# Walking through a nanobody interface with a STAS domain

The target was a STAS domain-containing protein from Spartinivicinus, possibly just one domain of it.

Target sequence: MPLLTYNHLNARVFKAPPSIDSSTIHRLGKDITDSAADVVLDCRFTDYIDVTGFRWLMNIQEKQQYKGKDMALVNVTGDFLRLLSVLHANHLLQIYDDIESYITHKEYS

Starting nanobody: QVQLVETGGGLVQPGGSLRLSCTASGFTVDSNNMTWYRQAPGKQRELVAVIYKGSDKTNYTDSVRGRFTISRDNTKNMVYLQMNSLKPEDTAVYYCNVPSLDSWGQGTQVTVSS

Modelled complex:
């Protein structure tokens, strides 16, 4: 929904639902699939993801990479981060502490 | 059929308290993440609080943390938002929401004015 513009960085921030699973991914996907910008998922309130939700996130990341764009997760809580670690997803997805960490990485790394 | 009805809004002075209620039908509140959102005039709707399915775990937006408490009563199939230490900035229409069902109530007005 909000558009972040900082120097040459252009990213859209989408608020992730409390659960990322088969009941929620199609609505989340409706907002993301036509994004011409980098995608940032704000996971502040997200505490659960199942295998279907994870596979869907990986598919979106692959689509973004094909376009030369990023997908990243920010504000991942301790419970959600632990779940991602169990799925070995913390090495497969781009995860940042917050929006500012994401911006800093993209601008100065 | 899924339905959500918010009640308990009203006019209150700064520093006052209100308790909002959300009556749910067509699903069980224990089996779903339940949220409260608010929308002030001319502003985007914002998430205020969440209570996670199958647990008593909660989370809040920073501006209400420590002042607002979300809870539920599984026997009555209701969700509550206890709002303490109210500020004029809390003036908004408050909505109960079930994200997994994309279902919303009609809202209840809260006005905090001296």
């Amino acid at each position: 929904m909000p558009l972040l513009t900082y120097n040459h960085l252009n990213a859209r921030v989408f608020k992730a639902p409390p659960s990322i699973d088969s009941s929620t991914i199609h609505r989340l996907g409706k907002d993301i699939t036509d994004s011409a910008a980098d995608v940032v998922l704000d996971c502040r309130f997200t505490d659960y993801i199942d295998v279907t939700g994870f596979r869907w996130l990986m598919n979106i990341q692959e689509k973004q990479q094909y376009k030369g764009k990023d997908m990243a997760l920010v504000n991942v809580t301790g419970d959600f981060l632990r779940l991602l670690s169990v799925l070995h997803a913390n090495h497969l997805l781009q995860i940042y502490d917050d929006i500012e960490s994401y911006i800093t990485h993209k601008e100065y790394s | 059929q899924v339905q959500l009805v918010e009640t308990g809004g009203g006019l209150v002075q700064p520093g006052g308290s209100l308790r909002l209620s959300c009556t749910a039908s067509g699903f069980t509140v224990d089996s779903n993440n339940m949220t409260w959102y608010r929308q002030a005039p001319g502003k985007q709707r914002e998430l205020v609080a969440v209570i996670y399915k199958g647990s008593d775990k909660t989370n809040y937006t920073d501006s209400v943390r420590g002042r607002f408490t979300i809870s539920r009563d599984n026997t009555k199939n209701m969700v509550y938002l206890q709002m303490n230490s109210l500020k004029p900035e809390d003036t908004a229409v408050y909505y109960c929401n079930v994200p997994s069902l994309d279902s919303w109530g009609q809202g209840t007005q809260v006005t905090v004015s001296s």

Every structure here was computed, and every verdict on binding came from a prediction about the interface rather than a measurement. Numbering runs sequentially along each chain, without an antibody numbering scheme.

The starting nanobody sat mainly against target loops. Its N33, V50, Y52 and P99, drawn from all three CDR loops, surrounded target P18, while its L47, Y52 and N59 lay against target F45. Binder K57 formed salt bridges with target D47 and D79, and binder D102 formed one with R27 on a target helix. This design was the first running best.

## 1. Y52N

The interface after Y52N was predicted to be far less stable. In CDR2, Y52 had packed against target P18, F45 and D47 and hydrogen-bonded to the F45 backbone. Asparagine can hydrogen-bond too, but probably lacked the reach and broad surface of the ring. No reliable pose emerged.

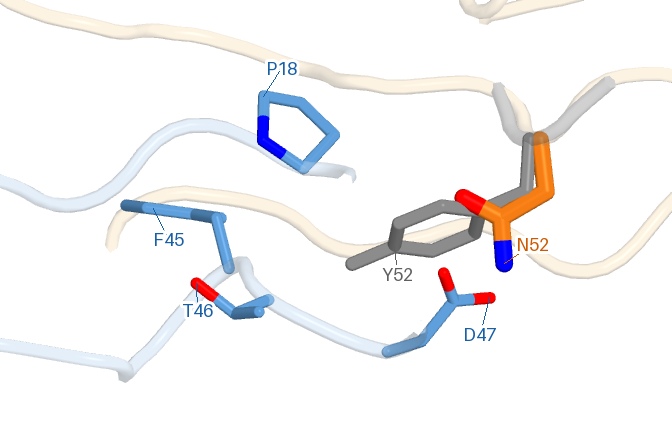
Y52N overlaid on the earlier pose near target P18, F45 and D47, with the old side chain gray, the new one orange and target residues blue. Only one of the repeated predictions is pictured each time, with dashes for its possible hydrogen bonds; a bond that most other predictions lack is treated as absent in the text.

## 2. Y52D and S100T

Predicted affinity following Y52D and S100T turned out much lower, and the binder's placement was uncertain. Aspartate removed the ring and would put negative charge near target D47. In CDR3, S100 had only grazed target S23 and T24. The ring's loss was the likelier cause, though the changes were not separated.

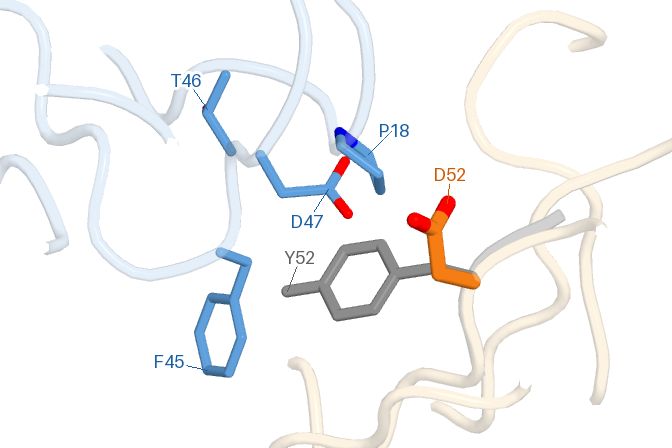
Y52D overlaid on the earlier pose near target P18, F45 and D47.

## 3. N59V

With N59V, modelled binding came out far weaker than for the running best, with no dependable pose. The amide of CDR2 residue N59 had lain against target F45, and the residue had hydrogen-bonded to the target R44 backbone. Valine has no polar side-chain group, so that bond may have been an anchor.

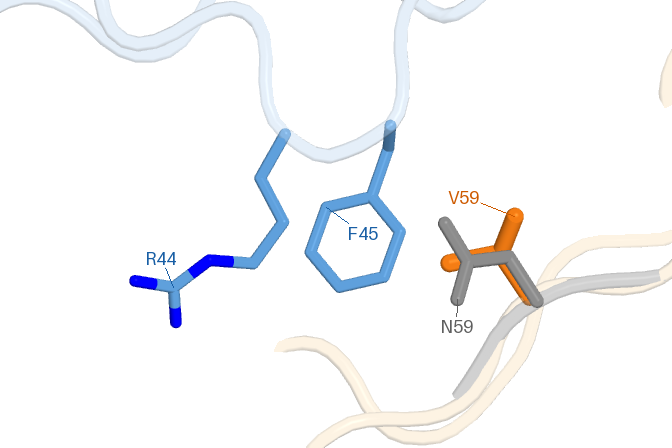
N59V overlaid on the earlier pose beside target R44 and F45.

## 4. Y52R and D102Q

After Y52R and D102Q, the computed interface was much less stable and its geometry unresolved. Arginine replaced the ring between target P18 and F45 with a flexible, charged chain, while neutral glutamine could not keep the salt bridge from CDR3 to target R27. Either could have contributed.

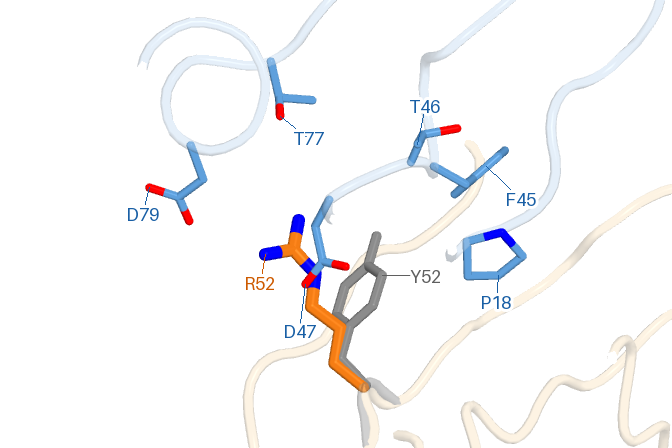
Y52R overlaid on the earlier pose near target P18, F45, D47 and D79.

## 5. D102E

Expected affinity following D102E was essentially unchanged. The longer glutamate still packed against target R27 but no longer formed the salt bridge, suggesting that this particular ion pair was dispensable. The starting design remained the running best.

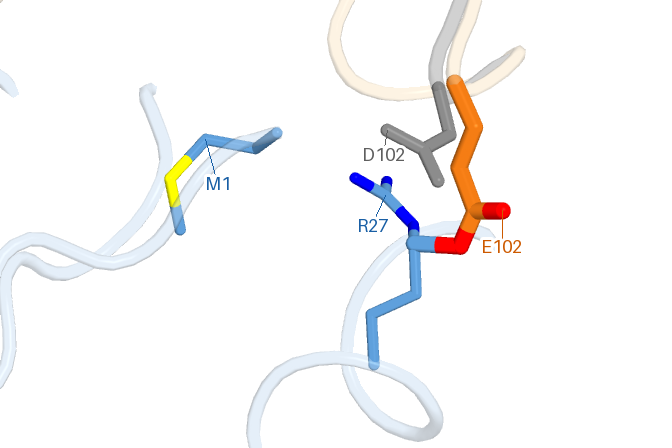
D102E with target M1 and R27.

## 6. P99D and S100E

With P99D and S100E, predicted binding came out stronger than for the running best. Like proline, D99 packed against target P18 and hydrogen-bonded through its backbone to target R27, but it added a salt bridge to that arginine. E100 rested against target S23, which serine had only brushed. Both new contacts plausibly helped, and the pair was carried forward.

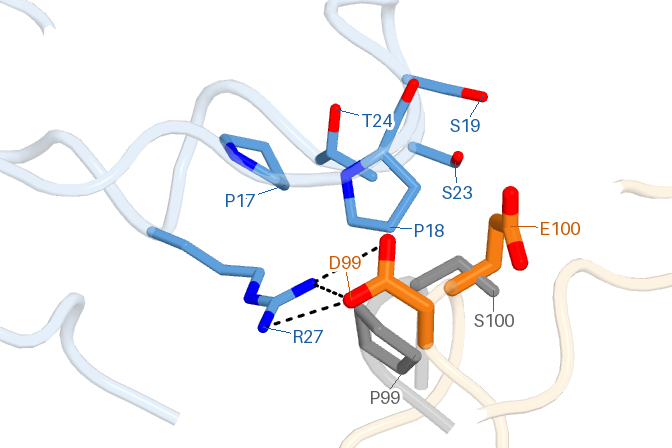
P99D and S100E near target P18, S23, T24 and R27.

## 7. N33R and D99S

The interface after N33R and D99S was predicted to be far less stable, and no trustworthy pose was found. In CDR1, N33 had touched target P18 and hydrogen-bonded to target S19, a spot that arginine might overcrowd. Serine meanwhile gave up the charge that paired with target R27.

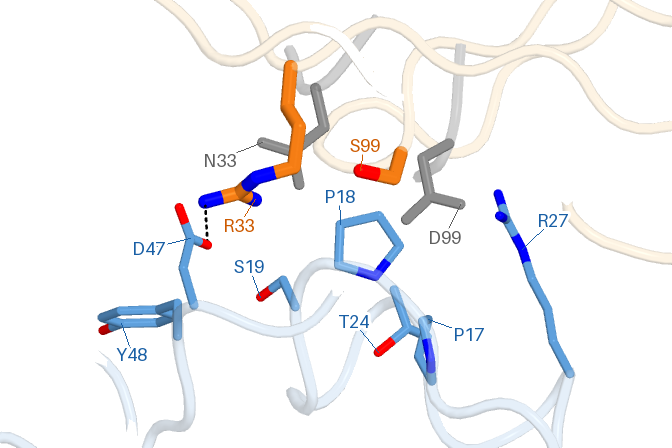
N33R and D99S near target P18, S19 and R27.

## 8. N59Y

Computed affinity following N59Y fell sharply, leaving no convincing pose. A ring beside target F45 might seem attractive, but tyrosine holds its polar group much farther out than asparagine does. As with valine, losing the hydrogen bond to the target R44 backbone was a plausible explanation.

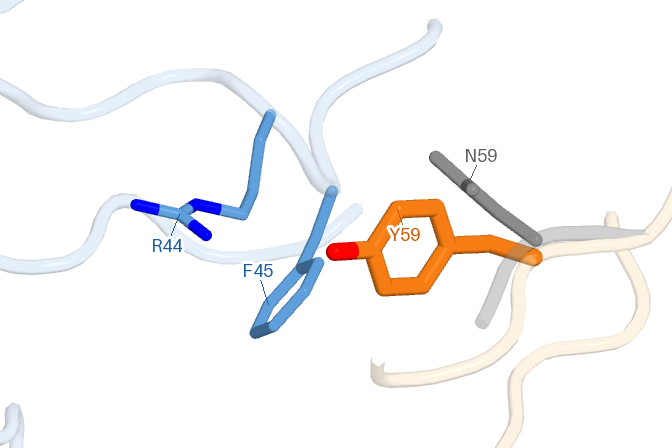
N59Y beside target R44 and F45.

## 9. Y52P and E100L

With Y52P and E100L, modelled binding was far weaker than for the running best, and placement was uncertain. Proline removed the tyrosine's packing surface and would constrain the CDR2 backbone. Leucine put a nonpolar group where glutamate had met the polar target S23. Their separate costs were unknown.

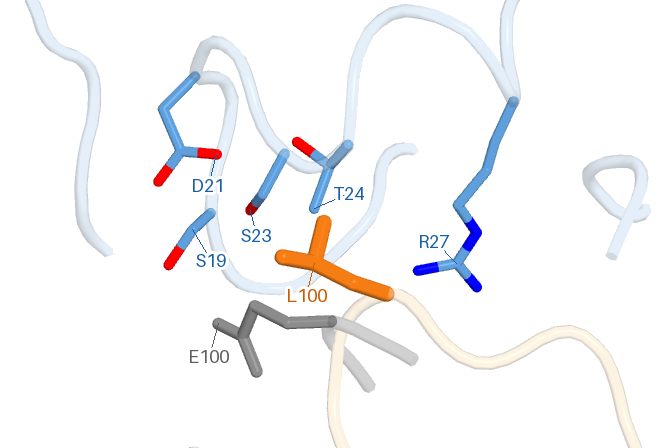
E100L overlaid on the earlier pose near target S23, T24 and R27.

## 10. Y52F and N59F

Y52F and N59F left the predicted interface much less stable, without a reliable pose. Position 52 kept its ring but lost its hydroxyl, and position 59 lost its amide. Together they probably removed both hydrogen bonds to the target backbone at R44 and F45, which extra aromatic surface apparently could not replace.

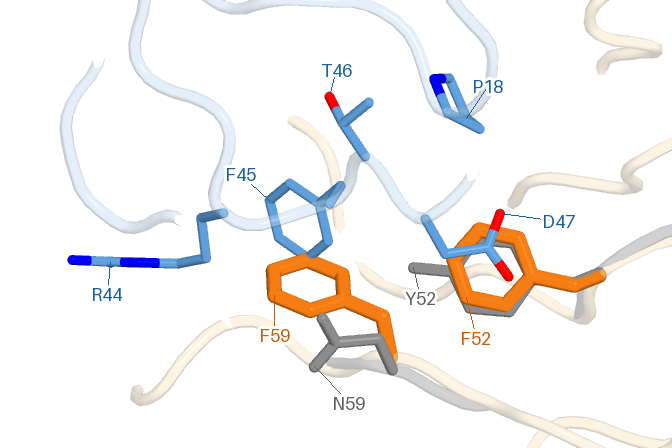
Y52F and N59F overlaid on the earlier pose near target P18, R44 and F45.

## 11. T35A

Predicted affinity following T35A turned out higher. In CDR1, T35 had made only glancing contact with target P18, and alanine made no consistent target contact. The contacts did not explain the gain, although a smaller side chain may have let its neighbors settle. T35A joined P99D and S100E in the running best.

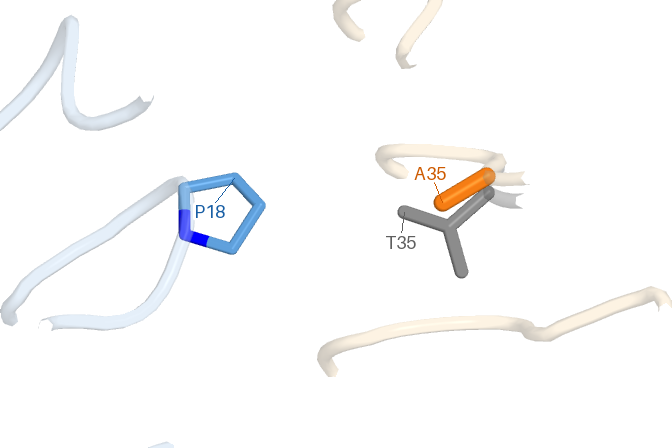
T35A beside target P18.

## 12. N59D and D102F

With N59D and D102F, expected binding came out far weaker, with no settled pose. Aspartate resembles asparagine in shape but lacks the side-chain donor for a backbone carbonyl such as that of target R44. In the running best, D102 packed against target M1 and R27 and hydrogen-bonded to the M1 backbone, a bond that phenylalanine's side chain cannot make.

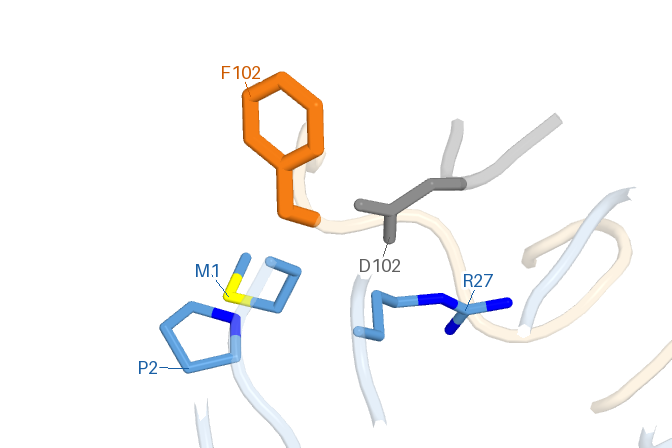
D102F overlaid on the earlier pose near target M1, P2 and R27.

## 13. Y52K and D99P

The modelled interface after Y52K and D99P was far less stable, and its arrangement was unclear. Lysine might complement target D47, but offered no ring for target P18 and F45. Restoring proline at position 99 also removed the charge facing target R27.

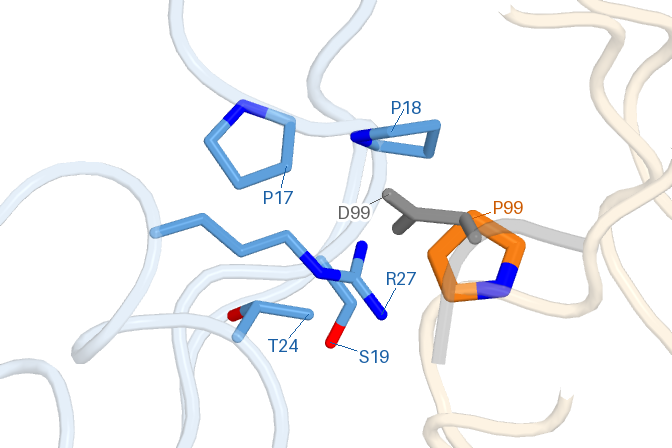
D99P near target P18, S19 and R27.

## 14. Y52R and D99T

Computed affinity following Y52R and D99T was much lower, again without a dependable pose. Threonine could not form a salt bridge with target R27. Arginine displaced the ring at position 52, and nothing suggested that positive charge near target D47 made up for it.

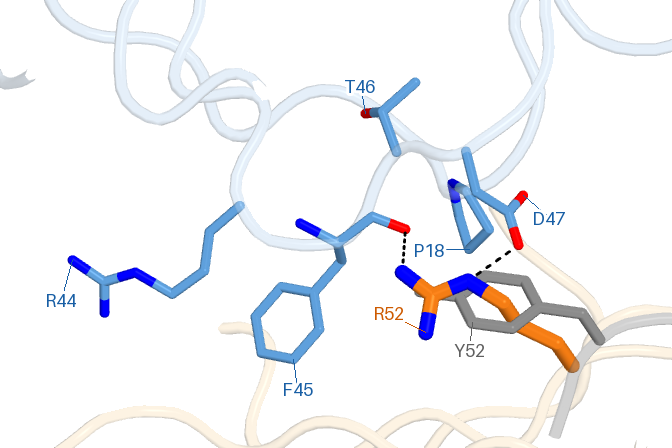
Y52R near target P18, F45 and D47.

## 15. D99S and D102F

With D99S and D102F, predicted binding came out far weaker than for the running best. S99 kept the packing against target P18 and the backbone hydrogen bond to target R27, but lost the salt bridge. F102 had no lasting target contact.

Binder E100 gained a backbone hydrogen bond to R27 and binder L101 packed against it, while E100 left target S23. In the framework, Q44 lost its hydrogen bond to the target T5 backbone and W104 lost contact with target M1. The new contacts apparently did not offset these losses.

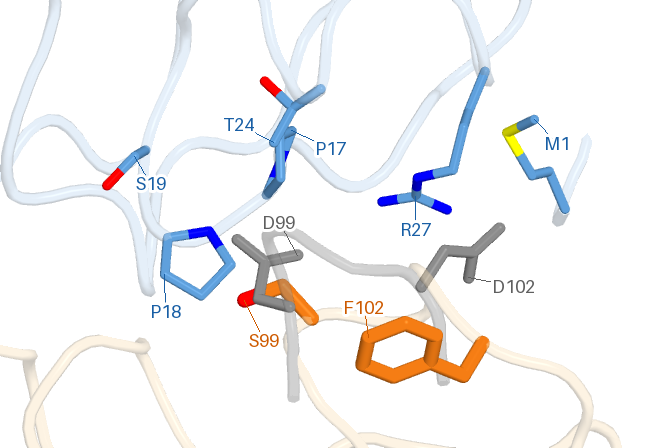
D99S and D102F near target M1, P18 and R27.

## 16. D99T

The interface after D99T alone was predicted to be much less stable. Threonine preserved the target P18 packing and the backbone hydrogen bond to target R27, but not the salt bridge. Binder Q44 also lost its bond to target T5, and binder D102 let go of target M1. This isolated change suggested that aspartate at position 99 helped hold the wider interface in place.

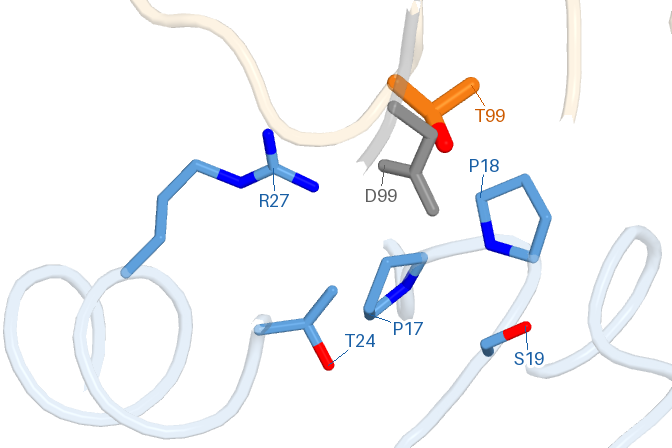
D99T near target P18, T24 and R27.

## 17. Y52F and K53R

Expected affinity following Y52F and K53R was lower, though the drop was smaller than for other designs that altered Y52. F52 still packed against target P18 and D47 but lost both the packing and the backbone hydrogen bond with target F45. In CDR2, K53 had scarcely reached target D21, whereas R53 formed a salt bridge with it and hydrogen-bonded to target S19. Those gains seemingly failed to repay the missing hydroxyl.

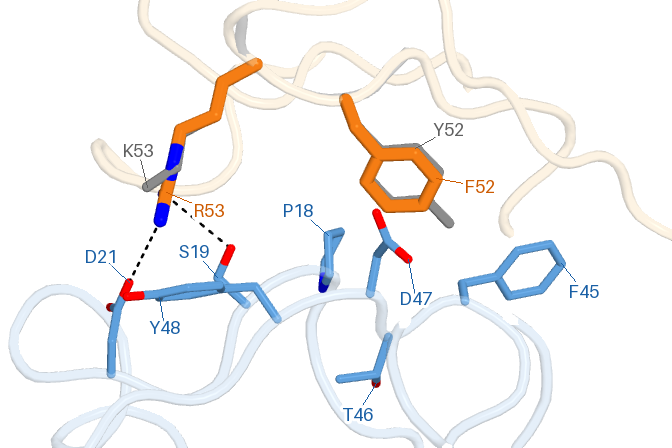
Y52F and K53R near target P18, S19, D21, F45 and D47.

## 18. N33L and N59M

With N33L and N59M, modelled binding came out far weaker, and no credible pose emerged. Both changes exchanged an amide for a nonpolar side chain. These might still pack against target P18 and F45, but could not reproduce the hydrogen bonds to target S19 and R44.

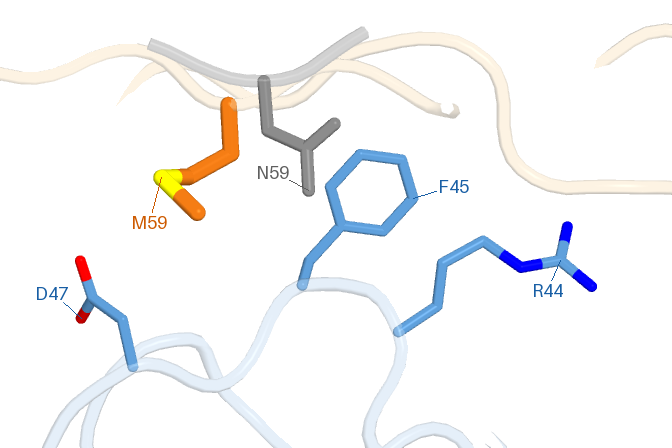
N59M near target R44, F45 and D47.

## 19. V50E

V50E made the computed interface far less stable and left the pose undetermined. In CDR2, V50 had supplied compact, nonpolar packing against target P18. Glutamate would probably bury a charge there without a partner.

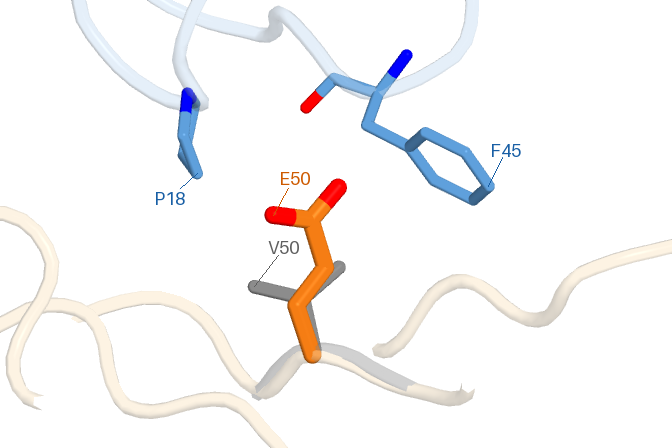
V50E overlaid on the earlier pose near target P18 and F45.

## What this target wants from a binder

The best design overall carried T35A, P99D and S100E. Its predicted binding was far stronger than that of the start, although the modelled interface was only moderately certain.

Final sequence: QVQLVETGGGLVQPGGSLRLSCTASGFTVDSNNMAWYRQAPGKQRELVAVIYKGSDKTNYTDSVRGRFTISRDNTKNMVYLQMNSLKPEDTAVYYCNVDELDSWGQGTQVTVSS

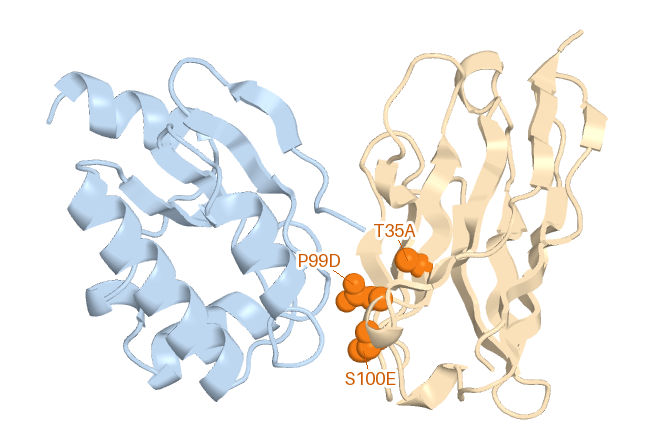
The final complex, with the target pale blue, the binder pale orange and side chains that differ from the start shown as orange spheres.

The predictions favored keeping the binder's grip around target P18 and F45: a small nonpolar V50, a Y52 with both ring and hydroxyl, and an N59 whose amide could reach the target R44 backbone. N33 bonded to target S19, though it was never changed alone. Binder L47 against target F45 and binder K57 paired with target D79 were present but untested.

In CDR3, the predictions favored aspartate at position 99, facing target R27, together with E100 against target S23. Position 102 accepted either acidic residue in the starting design, and D102 later joined binder W104 at target M1. Alanine was preferred to threonine at position 35.

The changes to avoid, by these predictions, were charge at position 50, loss of the ring at 52, nonpolar or bulky replacements at 59, and loss of the acid at 99. Added bulk or an extra salt bridge did not rescue designs that gave up the hydrogen bonds to the target backbone at R44 or F45.